# Reading a minibinder interface on a 5'-deoxynucleotidase

An arginine on one of the target's helices stands out at this site, surrounded by acidic side chains from the binder. The target is a 5'-deoxynucleotidase from leotiomyceta, and the binder is a helical miniprotein of 92 residues.

Target sequence: MVTDNSMWTPETVLSTLPHPPDENSTSPVPFFHLIERLKTTKREGWRRFGINGESISDHMYRMSIMTMMAPPSLATKINIPHCTKMALIHDMAEALVGDITPVDHHITKAEKARREASVMDYITSTLLGKVPGGIFSGGEIKKVFEEYEKDETLEAHFVHDIDKMELLLQMVEYERSNEVDLTEFTHVASRIRLPEIQAWAAEVIQERKKKEA

Starting binder: SEELDAALNRALDGDEDAAQELIDNMGEEFYNEAKAMAKAKLEANGGPNSKSKEAKKIRALIRFLEEVYIAKKFDFFGDIDEIKEDFLEALQ

Here is the predicted structure of the unmutated complex.
Amino acid sequence: MVTDNSMWTPETVLSTLPHPPDENSTSPVPFFHLIERLKTTKREGWRRFGINGESISDHMYRMSIMTMMAPPSLATKINIPHCTKMALIHDMAEALVGDITPVDHHITKAEKARREASVMDYITSTLLGKVPGGIFSGGEIKKVFEEYEKDETLEAHFVHDIDKMELLLQMVEYERSNEVDLTEFTHVASRIRLPEIQAWAAEVIQERKKKEA
Amino acid sequence: SEELDAALNRALDGDEDAAQELIDNMGEEFYNEAKAMAKAKLEANGGPNSKSKEAKKIRALIRFLEEVYIAKKFDFFGDIDEIKEDFLEALQ
Repeated sequence: MVTDNSMWTPETVLSTLPHPPDENSTSPVPFFHLIERLKTTKREGWRRFGINGESISDHMYRMSIMTMMAPPSLATKINIPHCTKMALIHDMAEALVGDITPVDHHITKAEKARREASVMDYITSTLLGKVPGGIFSGGEIKKVFEEYEKDETLEAHFVHDIDKMELLLQMVEYERSNEVDLTEFTHVASRIRLPEIQAWAAEVIQERKKKEA
Repeated sequence: SEELDAALNRALDGDEDAAQELIDNMGEEFYNEAKAMAKAKLEANGGPNSKSKEAKKIRALIRFLEEVYIAKKFDFFGDIDEIKEDFLEALQ
């Protein structure tokens, strides 16, 4: 379609807000206002099943707690506080990307990555760039986001597995509370890479089978 | 659709470009229709417990469709290449 010449940018969403965050502030408060959207944006994948799903922040919060439970065989090899931070950062761009395209199934991997990177740039430069210490705090947020996306460190592998494990837990919980069949989600267990997390996934799948019987 | 059925059949024949086409077009309506078509193919080929080569391929297709849909909906895009490779391998 040649009638739409504009790319998606953070402004695509910001222009629809009655009270967008103040830009280039010397205070982190506008950034704090932005991330409130993680508390009010639903994870849209559940809607197909008639489930009014958890917020993005609900998901990120449980992940952050789960990182603290890494078994000793893994915990001695990774920086747990760093993983907890990564869980809280990895979906931060959804504060803007998720709101506009809750069912945008035609977005390519590359386009989604471009949108997320542009939101992280907006956060780190426009919202935090003039905040005292904000270059360092924003730089750390962006670096941790990029580490998760690259998925090259053991920490990133662990948090990616925690993301999948949190989904499996939520699937079983929603099956119980909504009396629906979410069997198609069980395949996610096979994409978990770390043996320690595979063991948790196996336990959840076995728990599910017992209750179906 | 006739176009979707053709893409599913090409994917069942091991055509990587067809598998990629299914990935690229995976949305809610597309997924529902593709999954329903794949399930109908399975029933026509002995049902879910059939041990035939064709039934095994169709089950691999159903798993592929499910995994791609979930990966896109819950942002596991990093898994998609592996999902495709596993599907194509299962057809051998």

All structures and outcomes here are computed rather than measured, so real binding may differ.

The arginine is the target's R191, which faces binder helices 4 and 5. The binder loop between those helices reaches toward the target's K112, K164 and L167, while binder helix 3 lies against its R48 and E184. Every substitution is made in the binder, and each variant is compared with the best design so far.

## F76H

What happens when histidine replaces the loop's phenylalanine?

Prediction: A large loss, and the starting design stays. F76 rests against the target's L167 and V188 as well as D163 and K164. With histidine, no reliable bound arrangement emerges. The smaller, more polar ring probably makes a poor partner for the leucine and valine.

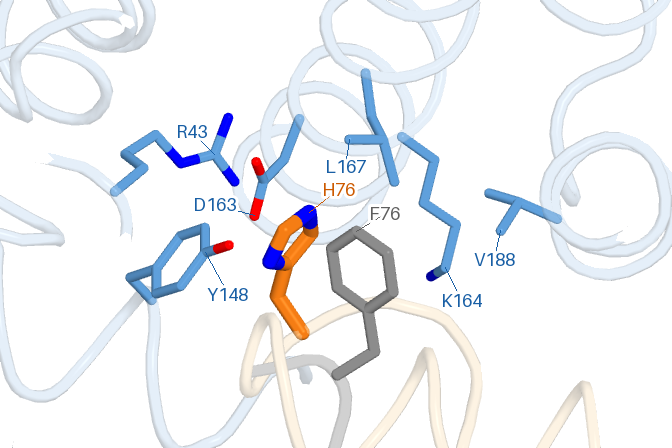
F76H overlaid on the earlier pose near D163, K164, L167 and V188, with the old side chain gray, the new one orange and target residues blue. Only one of the repeated predictions is pictured each time, with dashes for its possible hydrogen bonds; the discussion ignores those that don't recur across predictions.

## D86G

How does glycine fare in place of this helix 5 aspartate?

Prediction: The loss is large. D86 forms a salt bridge with the target's R191, whereas the glycine variant cannot be placed with confidence. Glycine removes the charge and tends to destabilize helices, and either effect could be responsible.

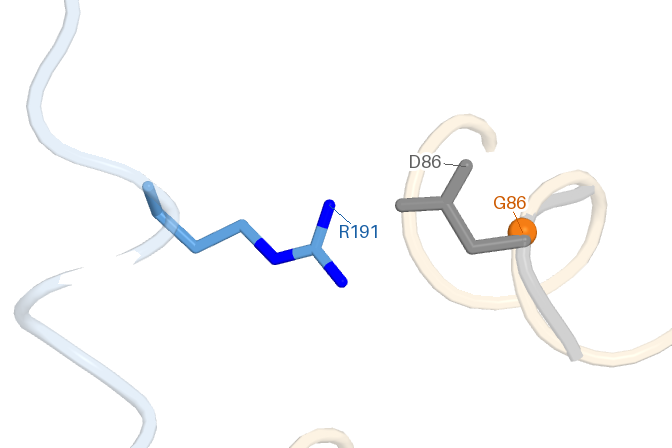
D86G overlaid on the earlier pose beside the target's R191.

## F77D

What follows from exchanging a helix 5 phenylalanine for aspartate?

Prediction: Essentially no change, so F77 stays. Phenylalanine lies against the target's K109 and K112, while aspartate reaches only K109. A negative charge near these lysines may offset the reduced packing, although no salt bridge appears.

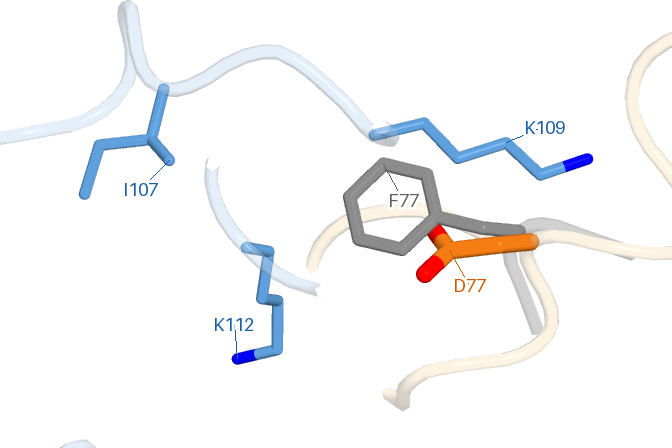
F77D with the target's I107, K109 and K112.

## F77L

What does leucine do at the same position?

Prediction: A gain, making this the best design so far. Leucine keeps the packing against the target's K109 and K112 and adds a backbone hydrogen bond to K109. Elsewhere, binder E28 picks up a salt bridge to the target's R47, and binder N32 loses its hydrogen bond to R48. Leucine may fit the lysines' hydrocarbon stems better than a rigid ring does, though the distant shifts could also contribute.

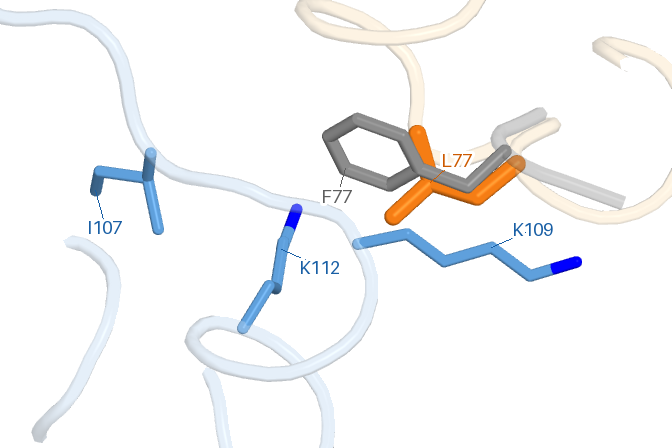
F77L with the target's I107, K109 and K112.

## F76H with L77 in place

How does histidine at 76 behave next to the new leucine?

Prediction: It brings a large loss. Where F76 contacts the target's D163, K164, L167 and V188, histidine leaves the complex without a dependable model. The neighboring leucine does not appear to relax the demands on this position.

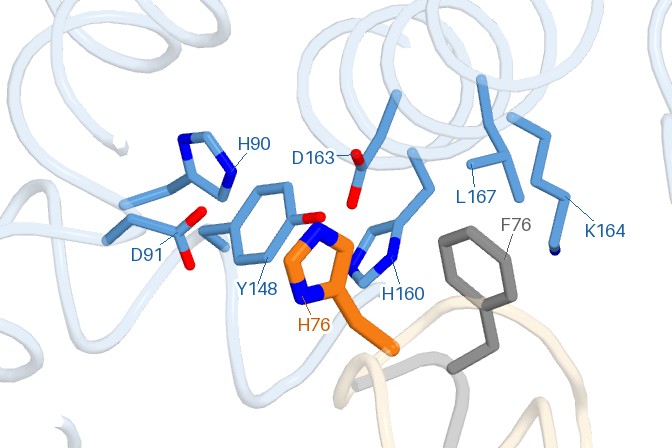
F76H overlaid on the earlier pose among the target's H90, D91, Y148, H160, D163, K164 and L167.

## F76L

What is the effect of leucine at 76?

Prediction: This too is a large loss, with the binder's placement becoming uncertain. Leucine is hydrophobic, so that property alone seems insufficient. Taken with histidine, it suggests that the patch around the target's L167 and V188 suits a side chain that is large and flat as well as nonpolar.

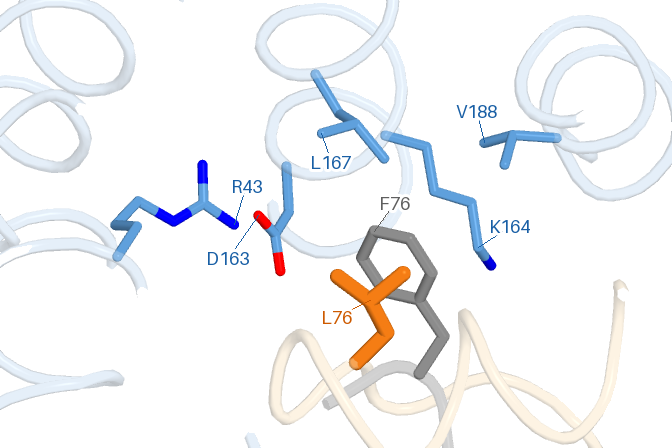
F76L overlaid on the earlier pose near the target's R43, D163, K164, L167 and V188.

## L77I

How does the design respond when leucine becomes its isomer?

Prediction: A large loss results, and L77 stays. Leucine's contacts with the target's K109 and K112 give way to a complex too uncertain to interpret. Isoleucine has the same size but branches closer to the backbone, which may crowd the helix or fit poorly against the lysines.

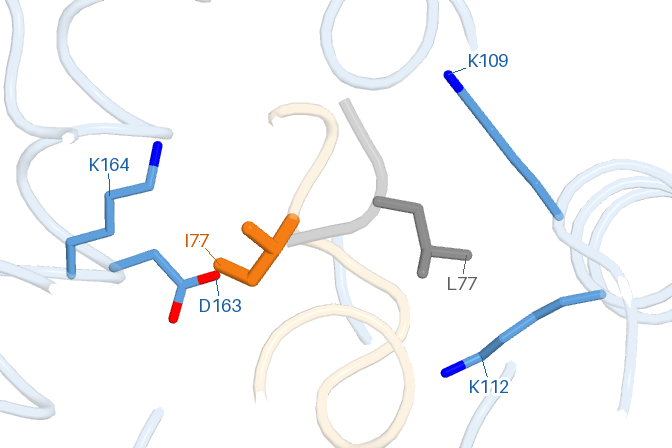
L77I overlaid on the earlier pose with the target's K109, K112, D163 and K164.

## Y31F

What comes of removing the hydroxyl from this helix 3 tyrosine?

Prediction: The variant shows a gain and becomes the best design so far, carrying F31 and L77 forward. Y31 packs against the target's R48 and hydrogen bonds to E184. Phenylalanine keeps the R48 contact and gives up the bond. The contacts alone do not explain the gain, but one possibility is that the bond did not repay the cost of stripping water from the hydroxyl.

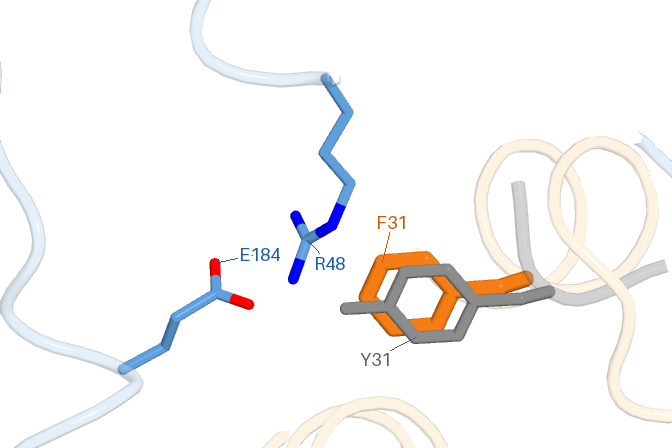
Y31F with the target's R48 and E184.

## F76H with F31 and L77 in place

What does histidine at 76 do on this background?

Prediction: Once more the loss is large. The phenylalanine's packing on the target's D163, K164, L167 and V188 disappears into an unreliable model. The same outcome on each background suggests that gains elsewhere do not make up for this ring.

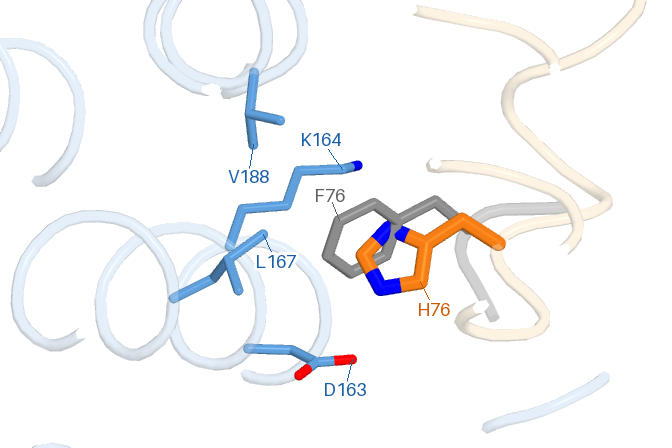
F76H overlaid on the earlier pose with the target's D163, K164, L167 and V188.

## L77E

How does glutamate compare with leucine at 77?

Prediction: It gives a loss, so leucine remains. Like the earlier aspartate, glutamate touches the target's K109 but not K112, and it forms no salt bridge. Binder E28 adds a backbone hydrogen bond to the target's D104, without reversing the outcome. At this position, a well-fitting shape seems to count for more than an opposite charge.

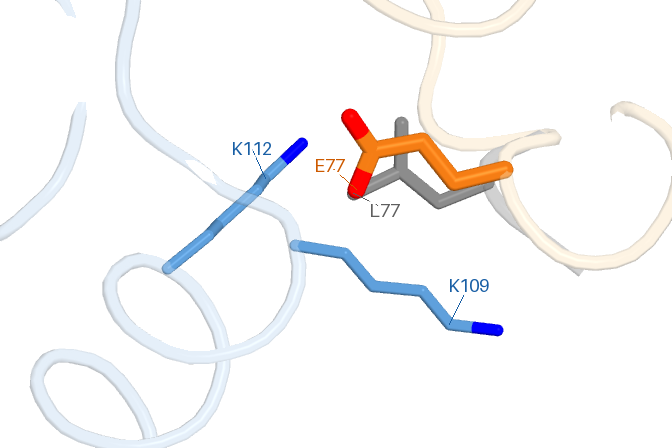
L77E with the target's K109 and K112.

## E82A

What happens when this helix 5 glutamate is shortened to alanine?

Prediction: A large loss. E82 both packs against the target's R191 and forms a salt bridge with it, and the alanine variant has no trustworthy position on the target. Since alanine suits helices well, the missing side-chain interaction is a likelier cause than a weakened helix.

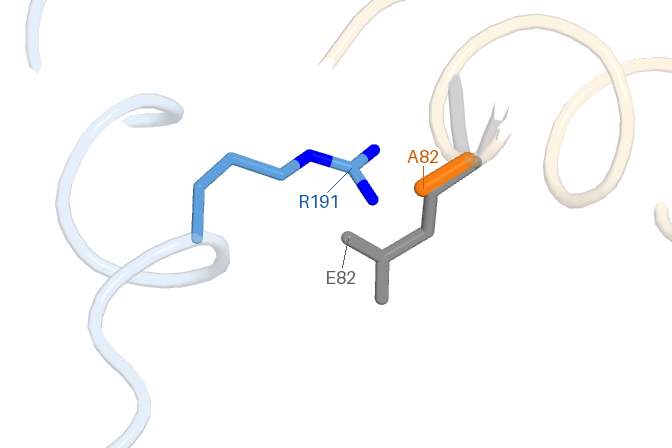
E82A overlaid on the earlier pose beside the target's R191.

## E29V

How does valine fare at position 29 in helix 3?

Prediction: The outcome is a loss. In the best design so far, E29 lies against the target's D104 and makes a backbone hydrogen bond to it, despite their like charges. Valine holds no consistent target contact, and binder D75 now also sits near the target's acidic E149. A short, branched side chain may support the D104 contact poorly, so removing the repulsion is not enough.

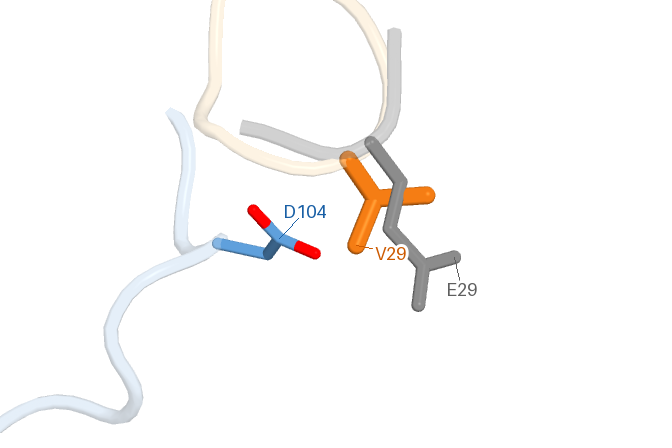
E29V with the target's D104.

## D75G

What is the effect of glycine in place of the loop's aspartate?

Prediction: Glycine causes a large loss, leaving the bound arrangement in doubt. D75 looks awkward so near the target's acidic D91, E94 and E116, but it also forms a salt bridge with K112. That bridge may outweigh the repulsion, or glycine may loosen the loop that positions binder F76. This variant cannot separate the two explanations.

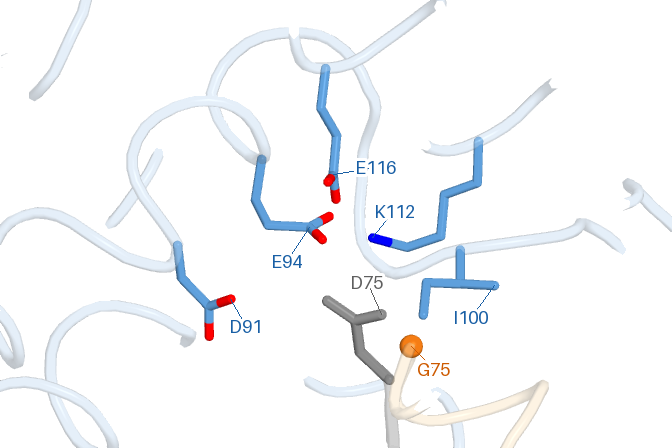
D75G overlaid on the earlier pose among the target's D91, E94, I100, K112 and E116.

## E82L

What does leucine do at 82?

Prediction: The loss is large, as with alanine, and no convincing complex is modelled. Leucine offers bulk for packing against the target's R191 but cannot reproduce glutamate's salt bridge. Together, the two substitutions point to the negative charge as the likely requirement.

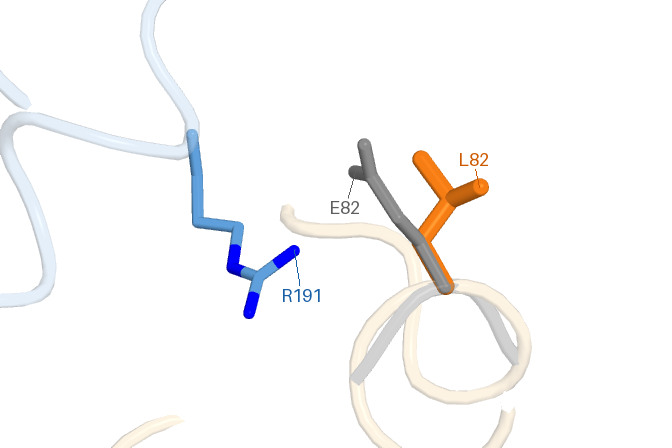
E82L overlaid on the earlier pose beside the target's R191.

## E66M

What follows when methionine replaces this helix 4 glutamate?

Prediction: A large loss follows. E66 packs against the target's E184, bringing like charges together, yet the neutral methionine yields no reliable placement. These contacts do not explain the result, and they show that an apparent charge clash is an unsafe guide on its own.

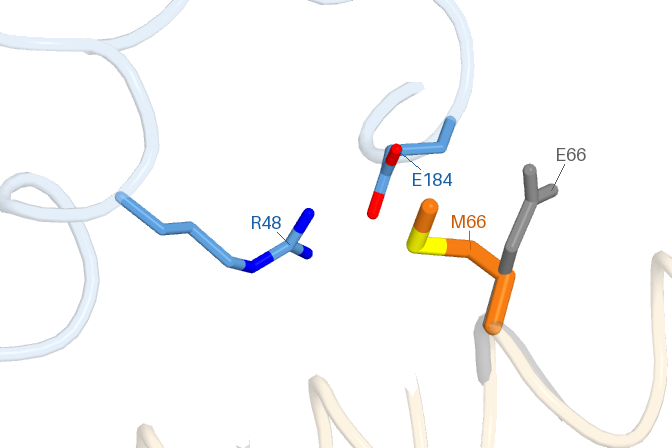
E66M overlaid on the earlier pose with the target's R48 and E184.

## I83D

How does aspartate fare in place of this helix 5 isoleucine?

Prediction: It produces a large loss. I83 packs against the target's R191, and with aspartate the model of the complex becomes unreliable. An acid might seem a natural partner for arginine, but this one removes nonpolar surface and adds charge close to binder D79, E82 and D86. Lost packing, repulsion or disturbance of the binder's fold could each contribute.

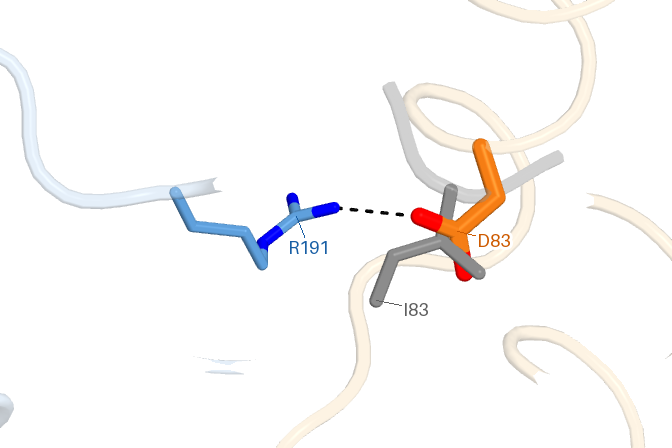
I83D beside the target's R191.

## K73E

What comes of reversing the charge at 73 in helix 4?

Prediction: The result is about level, and K73 is retained. Lysine and glutamate both rest against the target's G45. The contact probably relies on the hydrocarbon stem they share, with little regard for the charge at the tip.

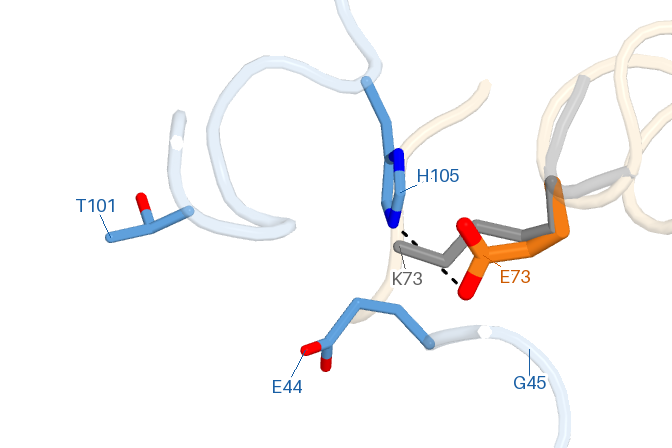
K73E with the target's E44, G45, T101 and H105.

## E29K

How does the design respond to lysine at 29?

Prediction: No appreciable change, so E29 stays. Lysine preserves the packing and backbone hydrogen bond with the target's D104, and binder E28 adds its own backbone bond to that residue. The like-charge pairing is gone, but no salt bridge replaces it. Set beside valine, this suggests that a long, helix-friendly side chain matters more here than the sign of its charge.

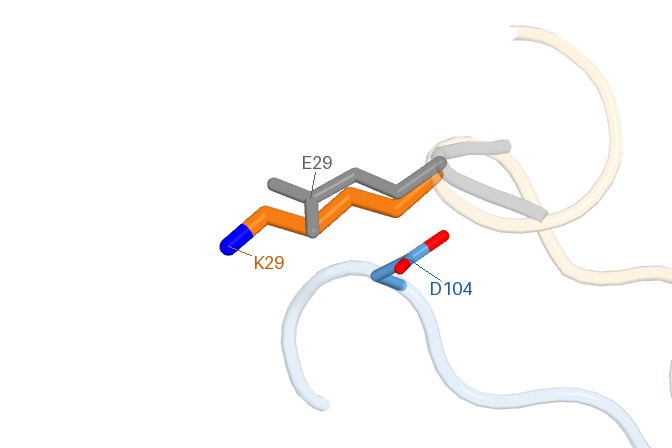
E29K with the target's D104.

## The resulting design

The best design overall is Y31F+F77L, a large predicted gain over the start, with a confidently modelled interface.

Final binder: SEELDAALNRALDGDEDAAQELIDNMGEEFFNEAKAMAKAKLEANGGPNSKSKEAKKIRALIRFLEEVYIAKKFDFLGDIDEIKEDFLEALQ

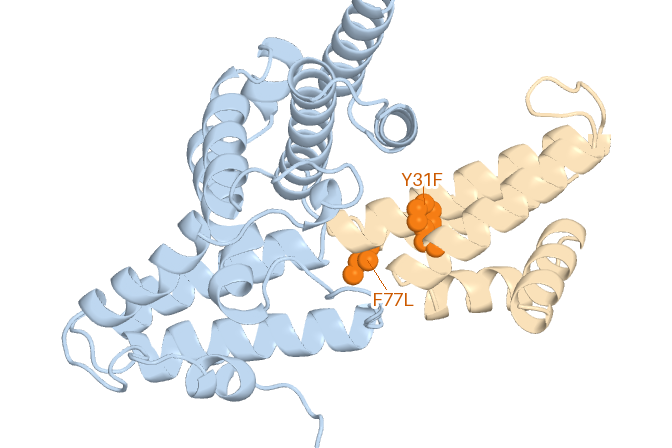
The whole final complex, with the target pale blue, the binder pale orange and the side chains that differ from the start as orange spheres.

## What this target wants from a binder

The predictions favor phenylalanine at binder position 76, against the target's L167 and V188, over either histidine or leucine. Around the target's R191 they favor acids at 82 and 86, with nonpolar isoleucine at 83. Binder F74, packed against the target's W46 and F185, and binder E67 and D79, salt-bridged to R191 and K164 respectively, also carry the modelled interface but remain untested.

Leucine is the favored side chain at binder position 77, against the stems of the target's K109 and K112, and phenylalanine is favored over tyrosine at 31, against R48. Binder positions 29 and 73 accept either lysine or glutamate.

The predictions argue against isoleucine at 77, valine at 29, glycine at 75 or 86, and an extra acid at 83. They also favor keeping binder E66 and D75 despite their acidic neighbors on the target, since the substitution tried at each brings a large predicted loss.